Side-chain replacements in a minibinder for a DUF177 domain-containing protein

The target is a DUF177 domain-containing protein from Campylobacterales.

Target sequence: MKIEFRKLPTVKKDFSTSLLSVKFEGTFCKISSTLAKFETTLRGTIECACCRCSETDTLDLDETFDFLVSDRVHKNEESEDLIIELNNDIIDFDEIIQSEVASFQSEYYLCDTCKENNEDFEKEF

Starting binder: NQQQKELALMILQMVINALQGMMKQVEKFVKKNGPNSKASKRALKSSRKFRRSVLYKVVRALFGN

This is the structural model for those sequences.
Amino acid sequence: MKIEFRKLPTVKKDFSTSLLSVKFEGTFCKISSTLAKFETTLRGTIECACCRCSETDTLDLDETFDFLVSDRVHKNEESEDLIIELNNDIIDFDEIIQSEVASFQSEYYLCDTCKENNEDFEKEF
Amino acid sequence: NQQQKELALMILQMVINALQGMMKQVEKFVKKNGPNSKASKRALKSSRKFRRSVLYKVVRALFGN
Repeated sequence: MKIEFRKLPTVKKDFSTSLLSVKFEGTFCKISSTLAKFETTLRGTIECACCRCSETDTLDLDETFDFLVSDRVHKNEESEDLIIELNNDIIDFDEIIQSEVASFQSEYYLCDTCKENNEDFEKEF
Repeated sequence: NQQQKELALMILQMVINALQGMMKQVEKFVKKNGPNSKASKRALKSSRKFRRSVLYKVVRALFGN
């Protein structure tokens, strides 16, 4: 699903899309001539590997992901929110889903067994 | 290009793994300072913002046009 930044409404509009086993839902609207606000949730299942033992778990994802989208280069120093800067005026929801799933997969994840042994575990082999 | 998609997925996974390594250091800092401290909350928030920004740029570079 793709939309042009220029066509974004100033009134909140609902959206719902999915990729893989994840639903991406929420609202979007323009908040200025150069910024749009996305207030979203990401729901579904993802696979995460334990960072120590490499055992794969399927985890339920039910997270709020809020961010800004801009059609111009912005200095991130003025905002604590993530700003996604568009190159071609196109918002590609599949790219956003893929990157947010990857962001969640980049967490430091330990399975229950490894959590219990984290402080005592040595890796010198 | 099917080979290009496979390479893109491998590069994305390498970036995910590198960011996991960074998060290991952040989690050590959080453990040392306590999870409810302002320093720990800011470190977790900043690292998440950084990872989201980096991964969006990587995904766009690998799979966008």

Every structure and binding outcome here is computed, not measured.

1. Binder Lys24 rests against the target's Tyr108, and binder Leu55 against its Ala102 and Ser103. Is K24V/L55P worth ordering over the starting design? Result: No, predicted binding drops. Val24 adds target Cys51 and Pro55 adds target Ser99, but binder Lys49 and Arg51 each lose a hydrogen bond. Proline may distort the second helix, outweighing the added contacts.

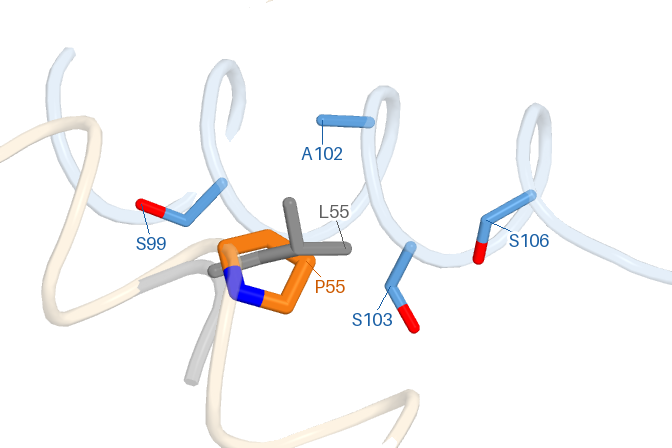
L55P near target Ser99, Ala102, Ser103 and Ser106, with the old side chain gray, the new one orange and target residues blue. Dashes in these pictures mark polar contacts in a single prediction; the text counts only contacts that most of the models share.

2. Binder Gln20 touches target Cys51 and Ser106 and hydrogen-bonds to the Gln105 backbone; binder Arg52 touches target Leu82 and forms a salt bridge with Glu100. Does Q20K/R52K strengthen the binder's hold? Result: Yes, it strengthens predicted binding, and both replacements carry forward. Lys20 bonds to the target's Ala49 backbone instead, while Lys52 keeps the bridge and adds packing against target Phe65 and Glu100. Either lysine could be responsible.

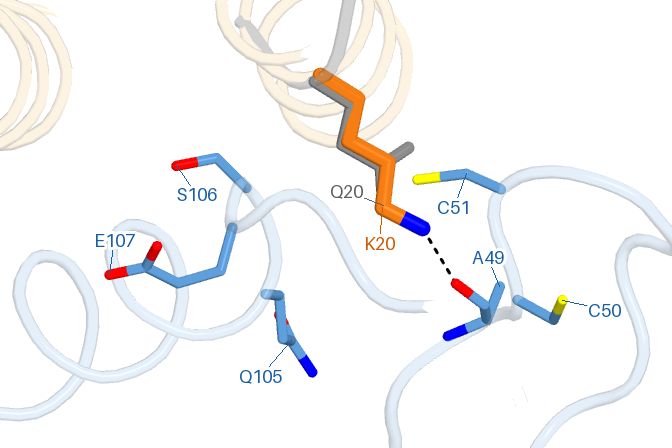
Q20K beside target Ala49, Cys51, Gln105 and Ser106.

3. Binder Lys31 pairs with target Glu122, and binder Leu55 sits on target Ala102 and Ser103. What does K31E/L55F do to the strength of the complex? Result: Nothing notable is predicted, so neither replacement stays. Phe55 also reaches target Ser99 and Ser106, but Glu31 loses the salt bridge and other contacts lapse. This helical face seems to tolerate a larger nonpolar side chain.

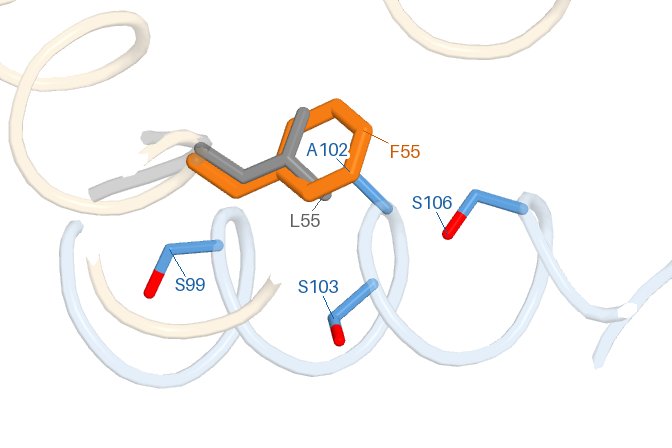
L55F against target Ser99, Ala102, Ser103 and Ser106.

4. Binder Glu27 leans on the target's Tyr108, and binder Leu55 covers its Ala102 and Ser103. Does E27D/L55D bind better or worse than the best design so far? Result: Far worse; predicted binding drops sharply. The variant has no reliable placement, so its contacts are unknown. Burying aspartate where leucine sat would strip water from a charge, a plausible cause.

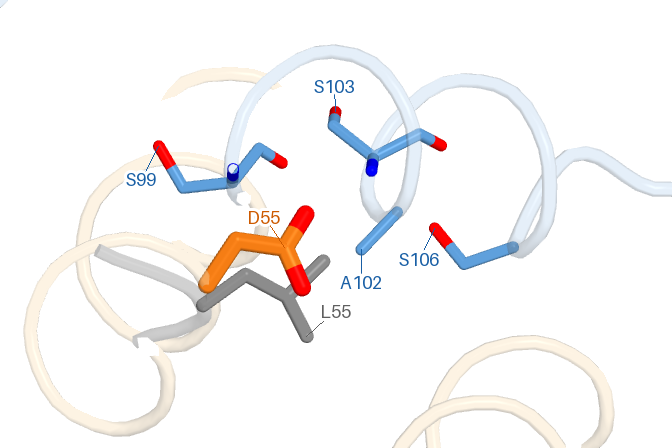
L55D, laid onto the earlier pose, near target Ala102 and Ser103.

5. Binder Lys24 touches target Tyr108 and Phe125, while binder Lys52 bridges to target Glu100 beside Phe65 and Leu82. Does K24H/K52Q tighten the hold? Result: No, predicted binding stays roughly where it was, and the lysines remain. His24 meets the target's Tyr108 and Phe121, and Gln52 hydrogen-bonds to its Glu100. A flexible neutral donor can apparently substitute for the charge.

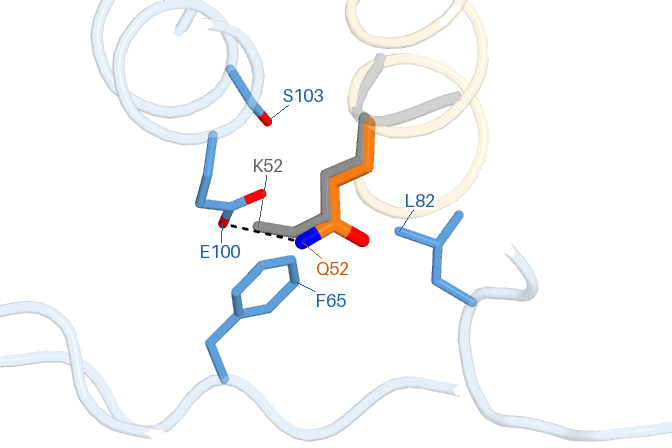
K52Q among target Phe65, Leu82, Glu100 and Ser103.

6. Binder Lys24 lies against target Tyr108 and Phe125, and binder Leu55 against target Ala102 and Ser103. How does K24R/L55K affect the complex? Result: It greatly weakens it in the prediction, leaving no trustworthy binding arrangement. Arginine is a conservative replacement, so suspicion falls on Lys55. Although the target is acidic, this particular patch seems to reject either charge.

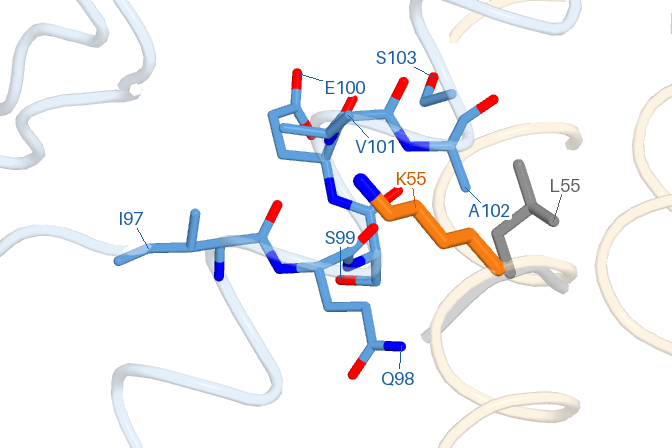
L55K, overlaid on the earlier pose, along target residues Ile97 to Ser103.

7. Binder Leu19 touches target Ser106; binder Arg51 hydrogen-bonds to that serine and the Ser103 backbone, and pairs with target Glu107. Would you order L19F/R51M over the best design so far? Result: Yes, predicted binding improves, and both replacements are kept. Phe19 only grazes the target's Ser106, while Met51 lies against both serines. Nonpolar packing may suit this spot better than arginine's polar bonds, though neither replacement is tested alone.

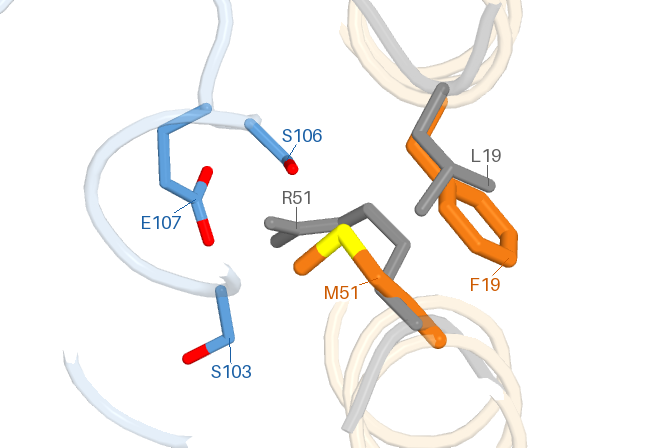
R51M and L19F beside target Ser103, Ser106 and Glu107.

8. Binder Lys52 touches target Leu82, bridges to Glu100 and now hydrogen-bonds to Ser103; binder Phe63 brushes target Gln98. Does K52E/F63L strengthen the grip? Result: No, predicted binding gets much weaker, with no dependable placement. Glu52 would face the target's Glu100, so repulsion is a likelier cause than the change at the marginal position 63.

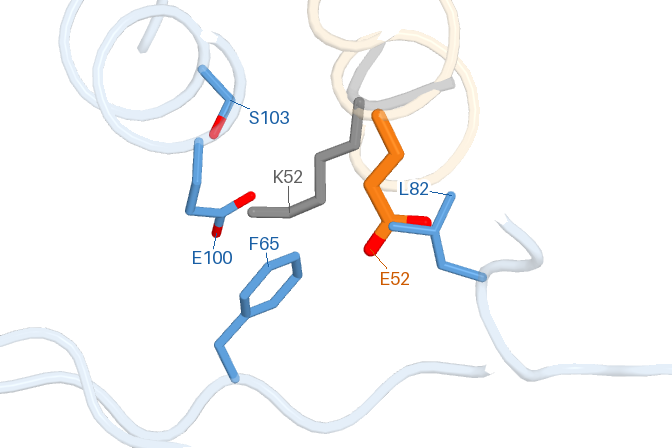
K52E, laid onto the earlier pose, near target Leu82, Glu100 and Ser103.

9. Binder Leu12 just reaches the target's Ala102, and binder Met23 rests on its Glu107. What does L12M/M23A do to the complex? Result: It weakens the modelled complex. Met12 stays marginal and Ala23 touches target Glu107 and Tyr108, but binder Met51 loses target Ser106 and binder Lys49 loses target Asp81. Removing methionine's bulk may loosen the surrounding packing.

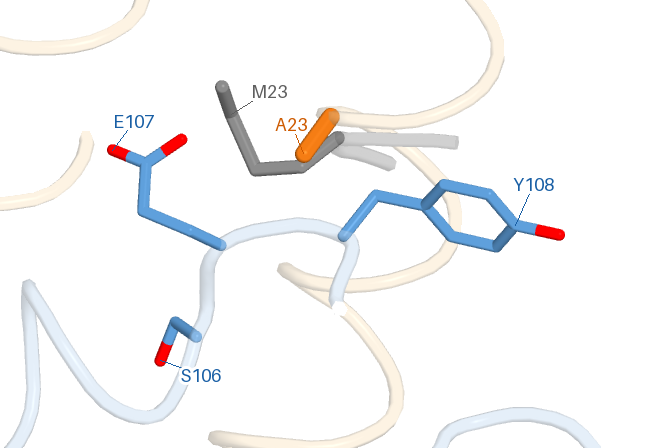
M23A next to target Ser106, Glu107 and Tyr108.

10. Binder Lys31 now has no lasting target contact, while binder Leu55 still covers target Ala102 and Ser103. Does K31P/L55W bind better or worse? Result: Much worse; predicted binding falls steeply. Trp55 adds target Ser99 and Ser106, hydrogen-bonding to the latter, yet binder Met23, Lys45 and Met51 each lose an interaction. Tryptophan may be too bulky, or proline may disrupt the first helix.

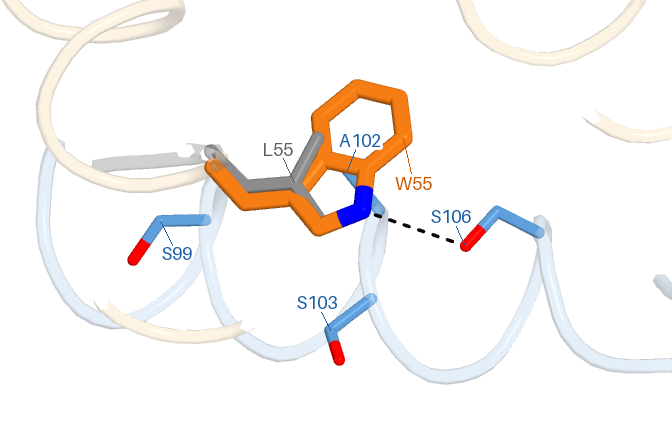
L55W over target Ser99, Ala102, Ser103 and Ser106.

11. Binder Ile16 nestles against target Ala102, Gln105 and Ser106, and binder Lys52 pairs with target Glu100. Does I16T/K52H firm up the hold? Result: No, predicted binding weakens greatly. Thr16 only skims the target's Ala102 and Ser106, and His52 keeps its Leu82 and Ser103 contacts but loses Glu100. Lost nonpolar packing and the missing acid partnership probably both contribute.

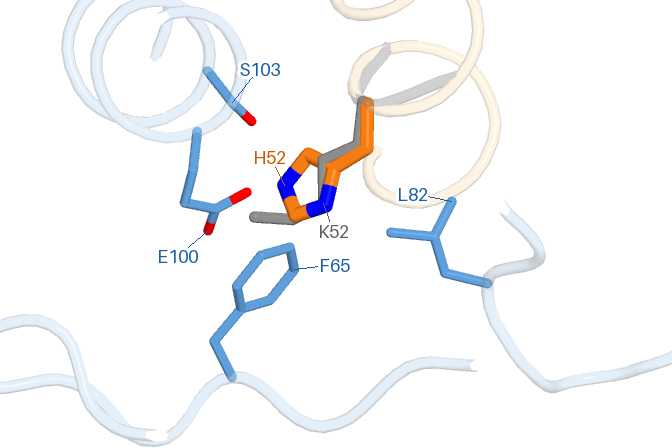
K52H among target Phe65, Leu82, Glu100 and Ser103.

12. Binder Arg48 and Lys52 form salt bridges with target Glu107 and Glu100, respectively. What does R48L/K52H do to the strength of the complex? Result: It is predicted to weaken it severely, and the binder's position becomes uncertain. Removing both positive charges probably leaves those acids unpartnered. Histidine at 52 again accompanies a large loss, though never alone.

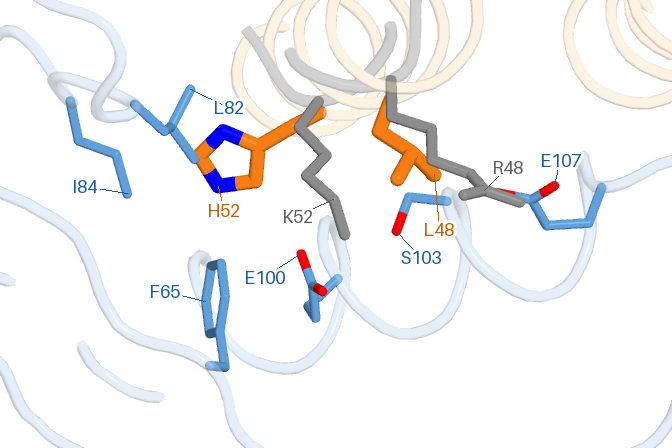
R48L/K52H, overlaid on the earlier pose, near target Leu82, Glu100, Ser103 and Glu107.

13. Binder Lys49 touches target Asn76, Asp81 and Leu82 and bonds to the Ser79 backbone; binder Ser53 grazes target Leu82. Does K49F/S53Q bind better or worse than the best design so far? Result: Neither, predicted binding is about the same, so it is set aside. Phe49 lies along target Glu80 to Leu82, and Gln53 bonds to the target's Ile83 backbone. One backbone hydrogen bond may simply replace another.

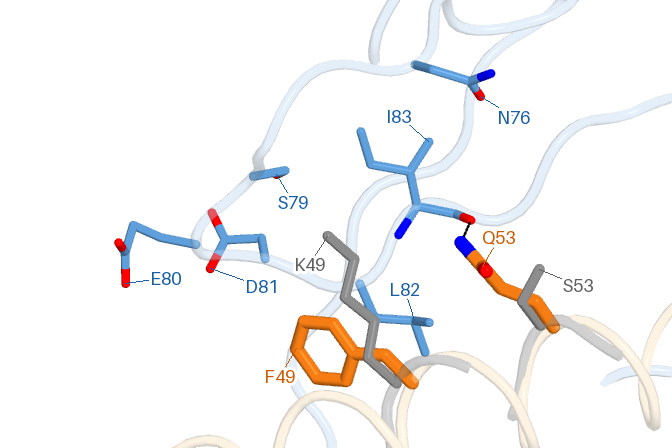
K49F/S53Q along target Asn76 and Ser79 to Ile83.

14. Binder Lys31 lacks a steady partner, whereas binder Lys45 pairs with target Glu80. Does K31Q/K45N strengthen the hold? Result: No, predicted binding is essentially unchanged, and both lysines stay. Gln31 picks up target Phe121 while Asn45 loses contact. The Glu80 bridge may be worth little, as is common on exposed loops, or the changes may cancel.

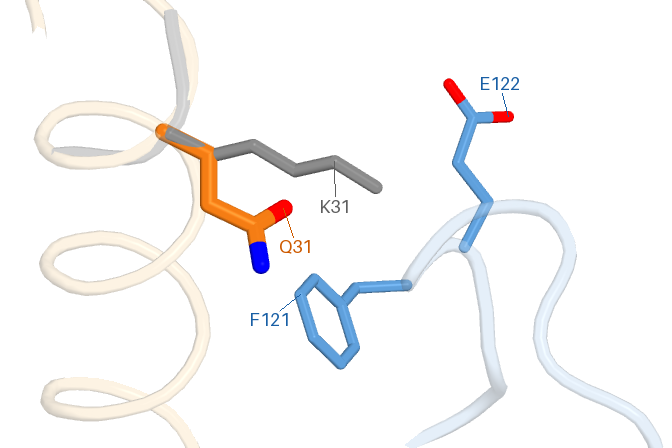
K31Q near target Phe121 and Glu122.

15. Binder Arg48 pairs with target Glu107; binder Arg60 bonds to the target's Glu85 backbone and touches its Asn87 and Glu95. How does R48Y/R60A affect the complex? Result: It weakens the computed complex drastically, and no credible placement emerges. Losing two arginines probably removes anchors on this acidic surface, but their shares cannot be separated.

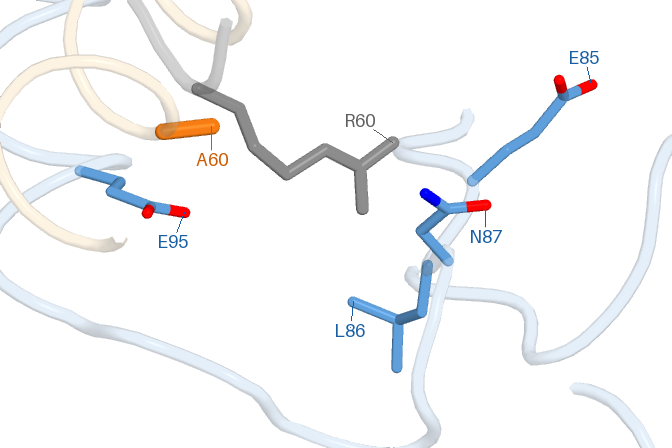
R60A, laid onto the earlier pose, near target Glu85, Asn87 and Glu95.

16. Binder Lys45 bridges to the target's Glu80, and binder Tyr56 sits against its Ile84 and Ser99. Is K45R/Y56F a better or worse one to order? Result: Neither, predicted binding is about level, and it is not adopted. Arg45 preserves the bridge, while Phe56 keeps both contacts and adds target Glu95. The ring seems to matter more than its hydroxyl.

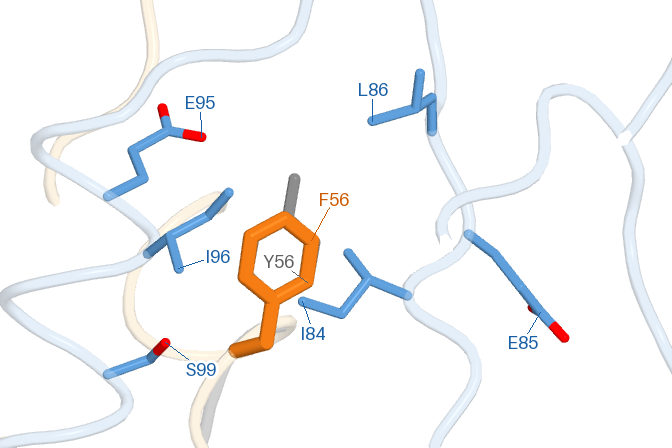
Y56F beside target Ile84, Glu95 and Ser99.

17. Binder Met51 covers target Ser103 and Ser106, and the binder's terminal Asn65 brushes target Lys2. Does M51N/N65W strengthen the grip? Result: No, predicted binding gets weaker. Neither new side chain holds a steady target contact. Since position 65 was already marginal, the likelier cause is that short, polar asparagine cannot replace methionine's packing.

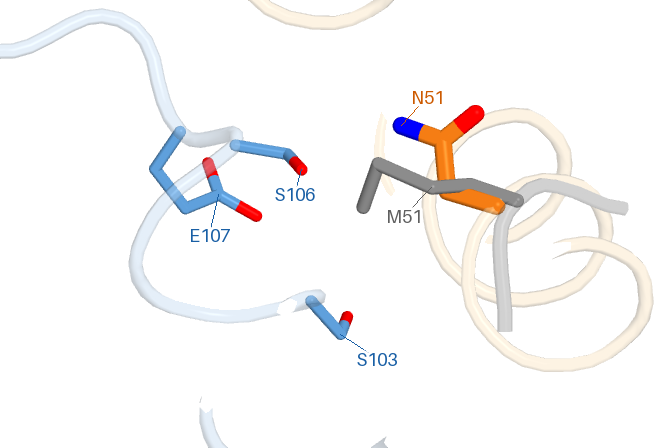
M51N near target Ser103, Ser106 and Glu107.

18. Binder Glu27 touches target Tyr108, close to the like-charged Glu107, and binder Met51 rests on target Ser103 and Ser106. What does E27Q/M51Y do to the complex? Result: It weakens it in the prediction. Gln27 retains Tyr108, and Tyr51 adds hydrogen bonds to target Glu107 and the Ser103 backbone. However, binder Ile16 loses target Ser106 and binder Lys52 loses its Ser103 bond, so the rigid ring may displace its neighbors.

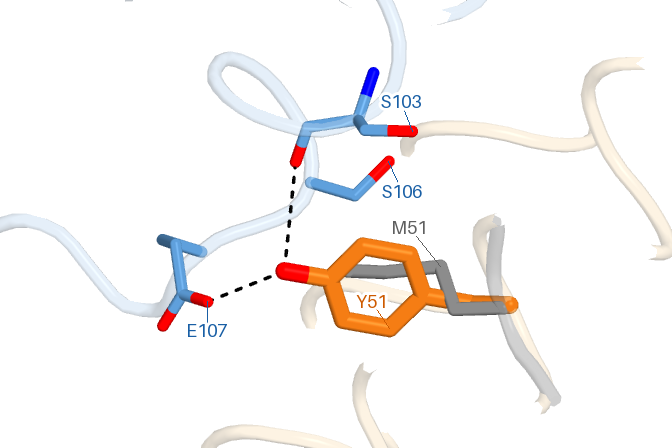
M51Y against target Ser103, Ser106 and Glu107.

19. Binder Tyr56 contacts target Ile84 and Ser99, and binder Asn65 just reaches target Lys2. Does Y56F/N65Q bind better or worse than the best design so far? Result: Neither, predicted binding is about the same. Phe56 again adds target Glu95, and Gln65 only skims the target's Lys2 and Glu95. The hydroxyl once more looks dispensable.

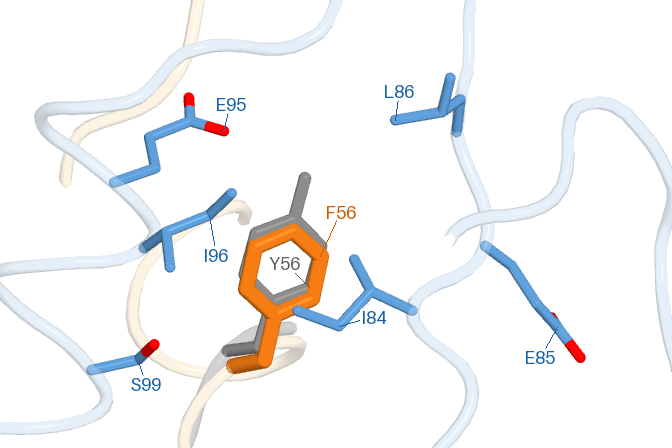
Y56F near target Ile84, Glu95, Ile96 and Ser99.

The best design overall is variant 7, which carries L19F/Q20K/R51M/R52K and is predicted to bind far better than the start, with a confidently modelled interface.

Final binder: NQQQKELALMILQMVINAFKGMMKQVEKFVKKNGPNSKASKRALKSSRKFMKSVLYKVVRALFGN

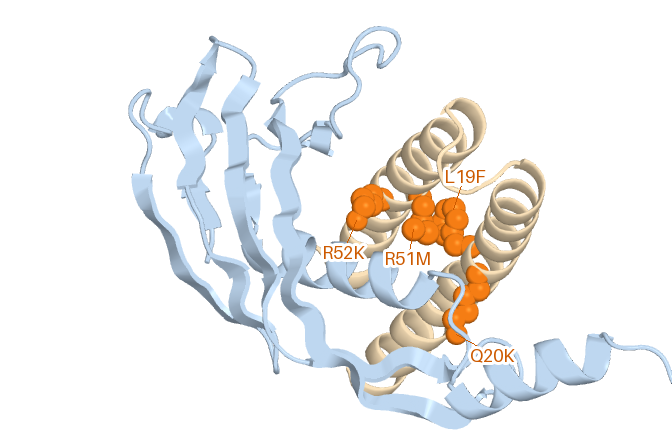
The whole final complex, with the target pale blue, the binder pale orange and side chains that differ from the start as orange spheres.

The predictions favor nonpolar side chains along the target helix from Glu95 to Ser106: binder Ile16, Met51, Leu55 and Val59, with phenylalanine tolerated at 55 and either tyrosine or phenylalanine at 56. Nearby, they favor binder Met23 against target Glu107 and Lys20 reaching the target's Ala49 backbone.

Around this core, they favor long hydrogen-bond donors facing the acidic surface: binder Arg48 toward target Glu107, Lys52 toward target Glu100, where glutamine is tolerated, and Arg60 toward the target's Glu85 backbone. Binder positions 45 and 49 appear more forgiving.

They disfavor charge at 55, glutamate or histidine at 52, asparagine or tyrosine at 51, smaller side chains at 16 and 23, and proline within either helix, and possibly tryptophan at 55. Because every variant changes a pair of residues, these preferences for individual positions remain inferences.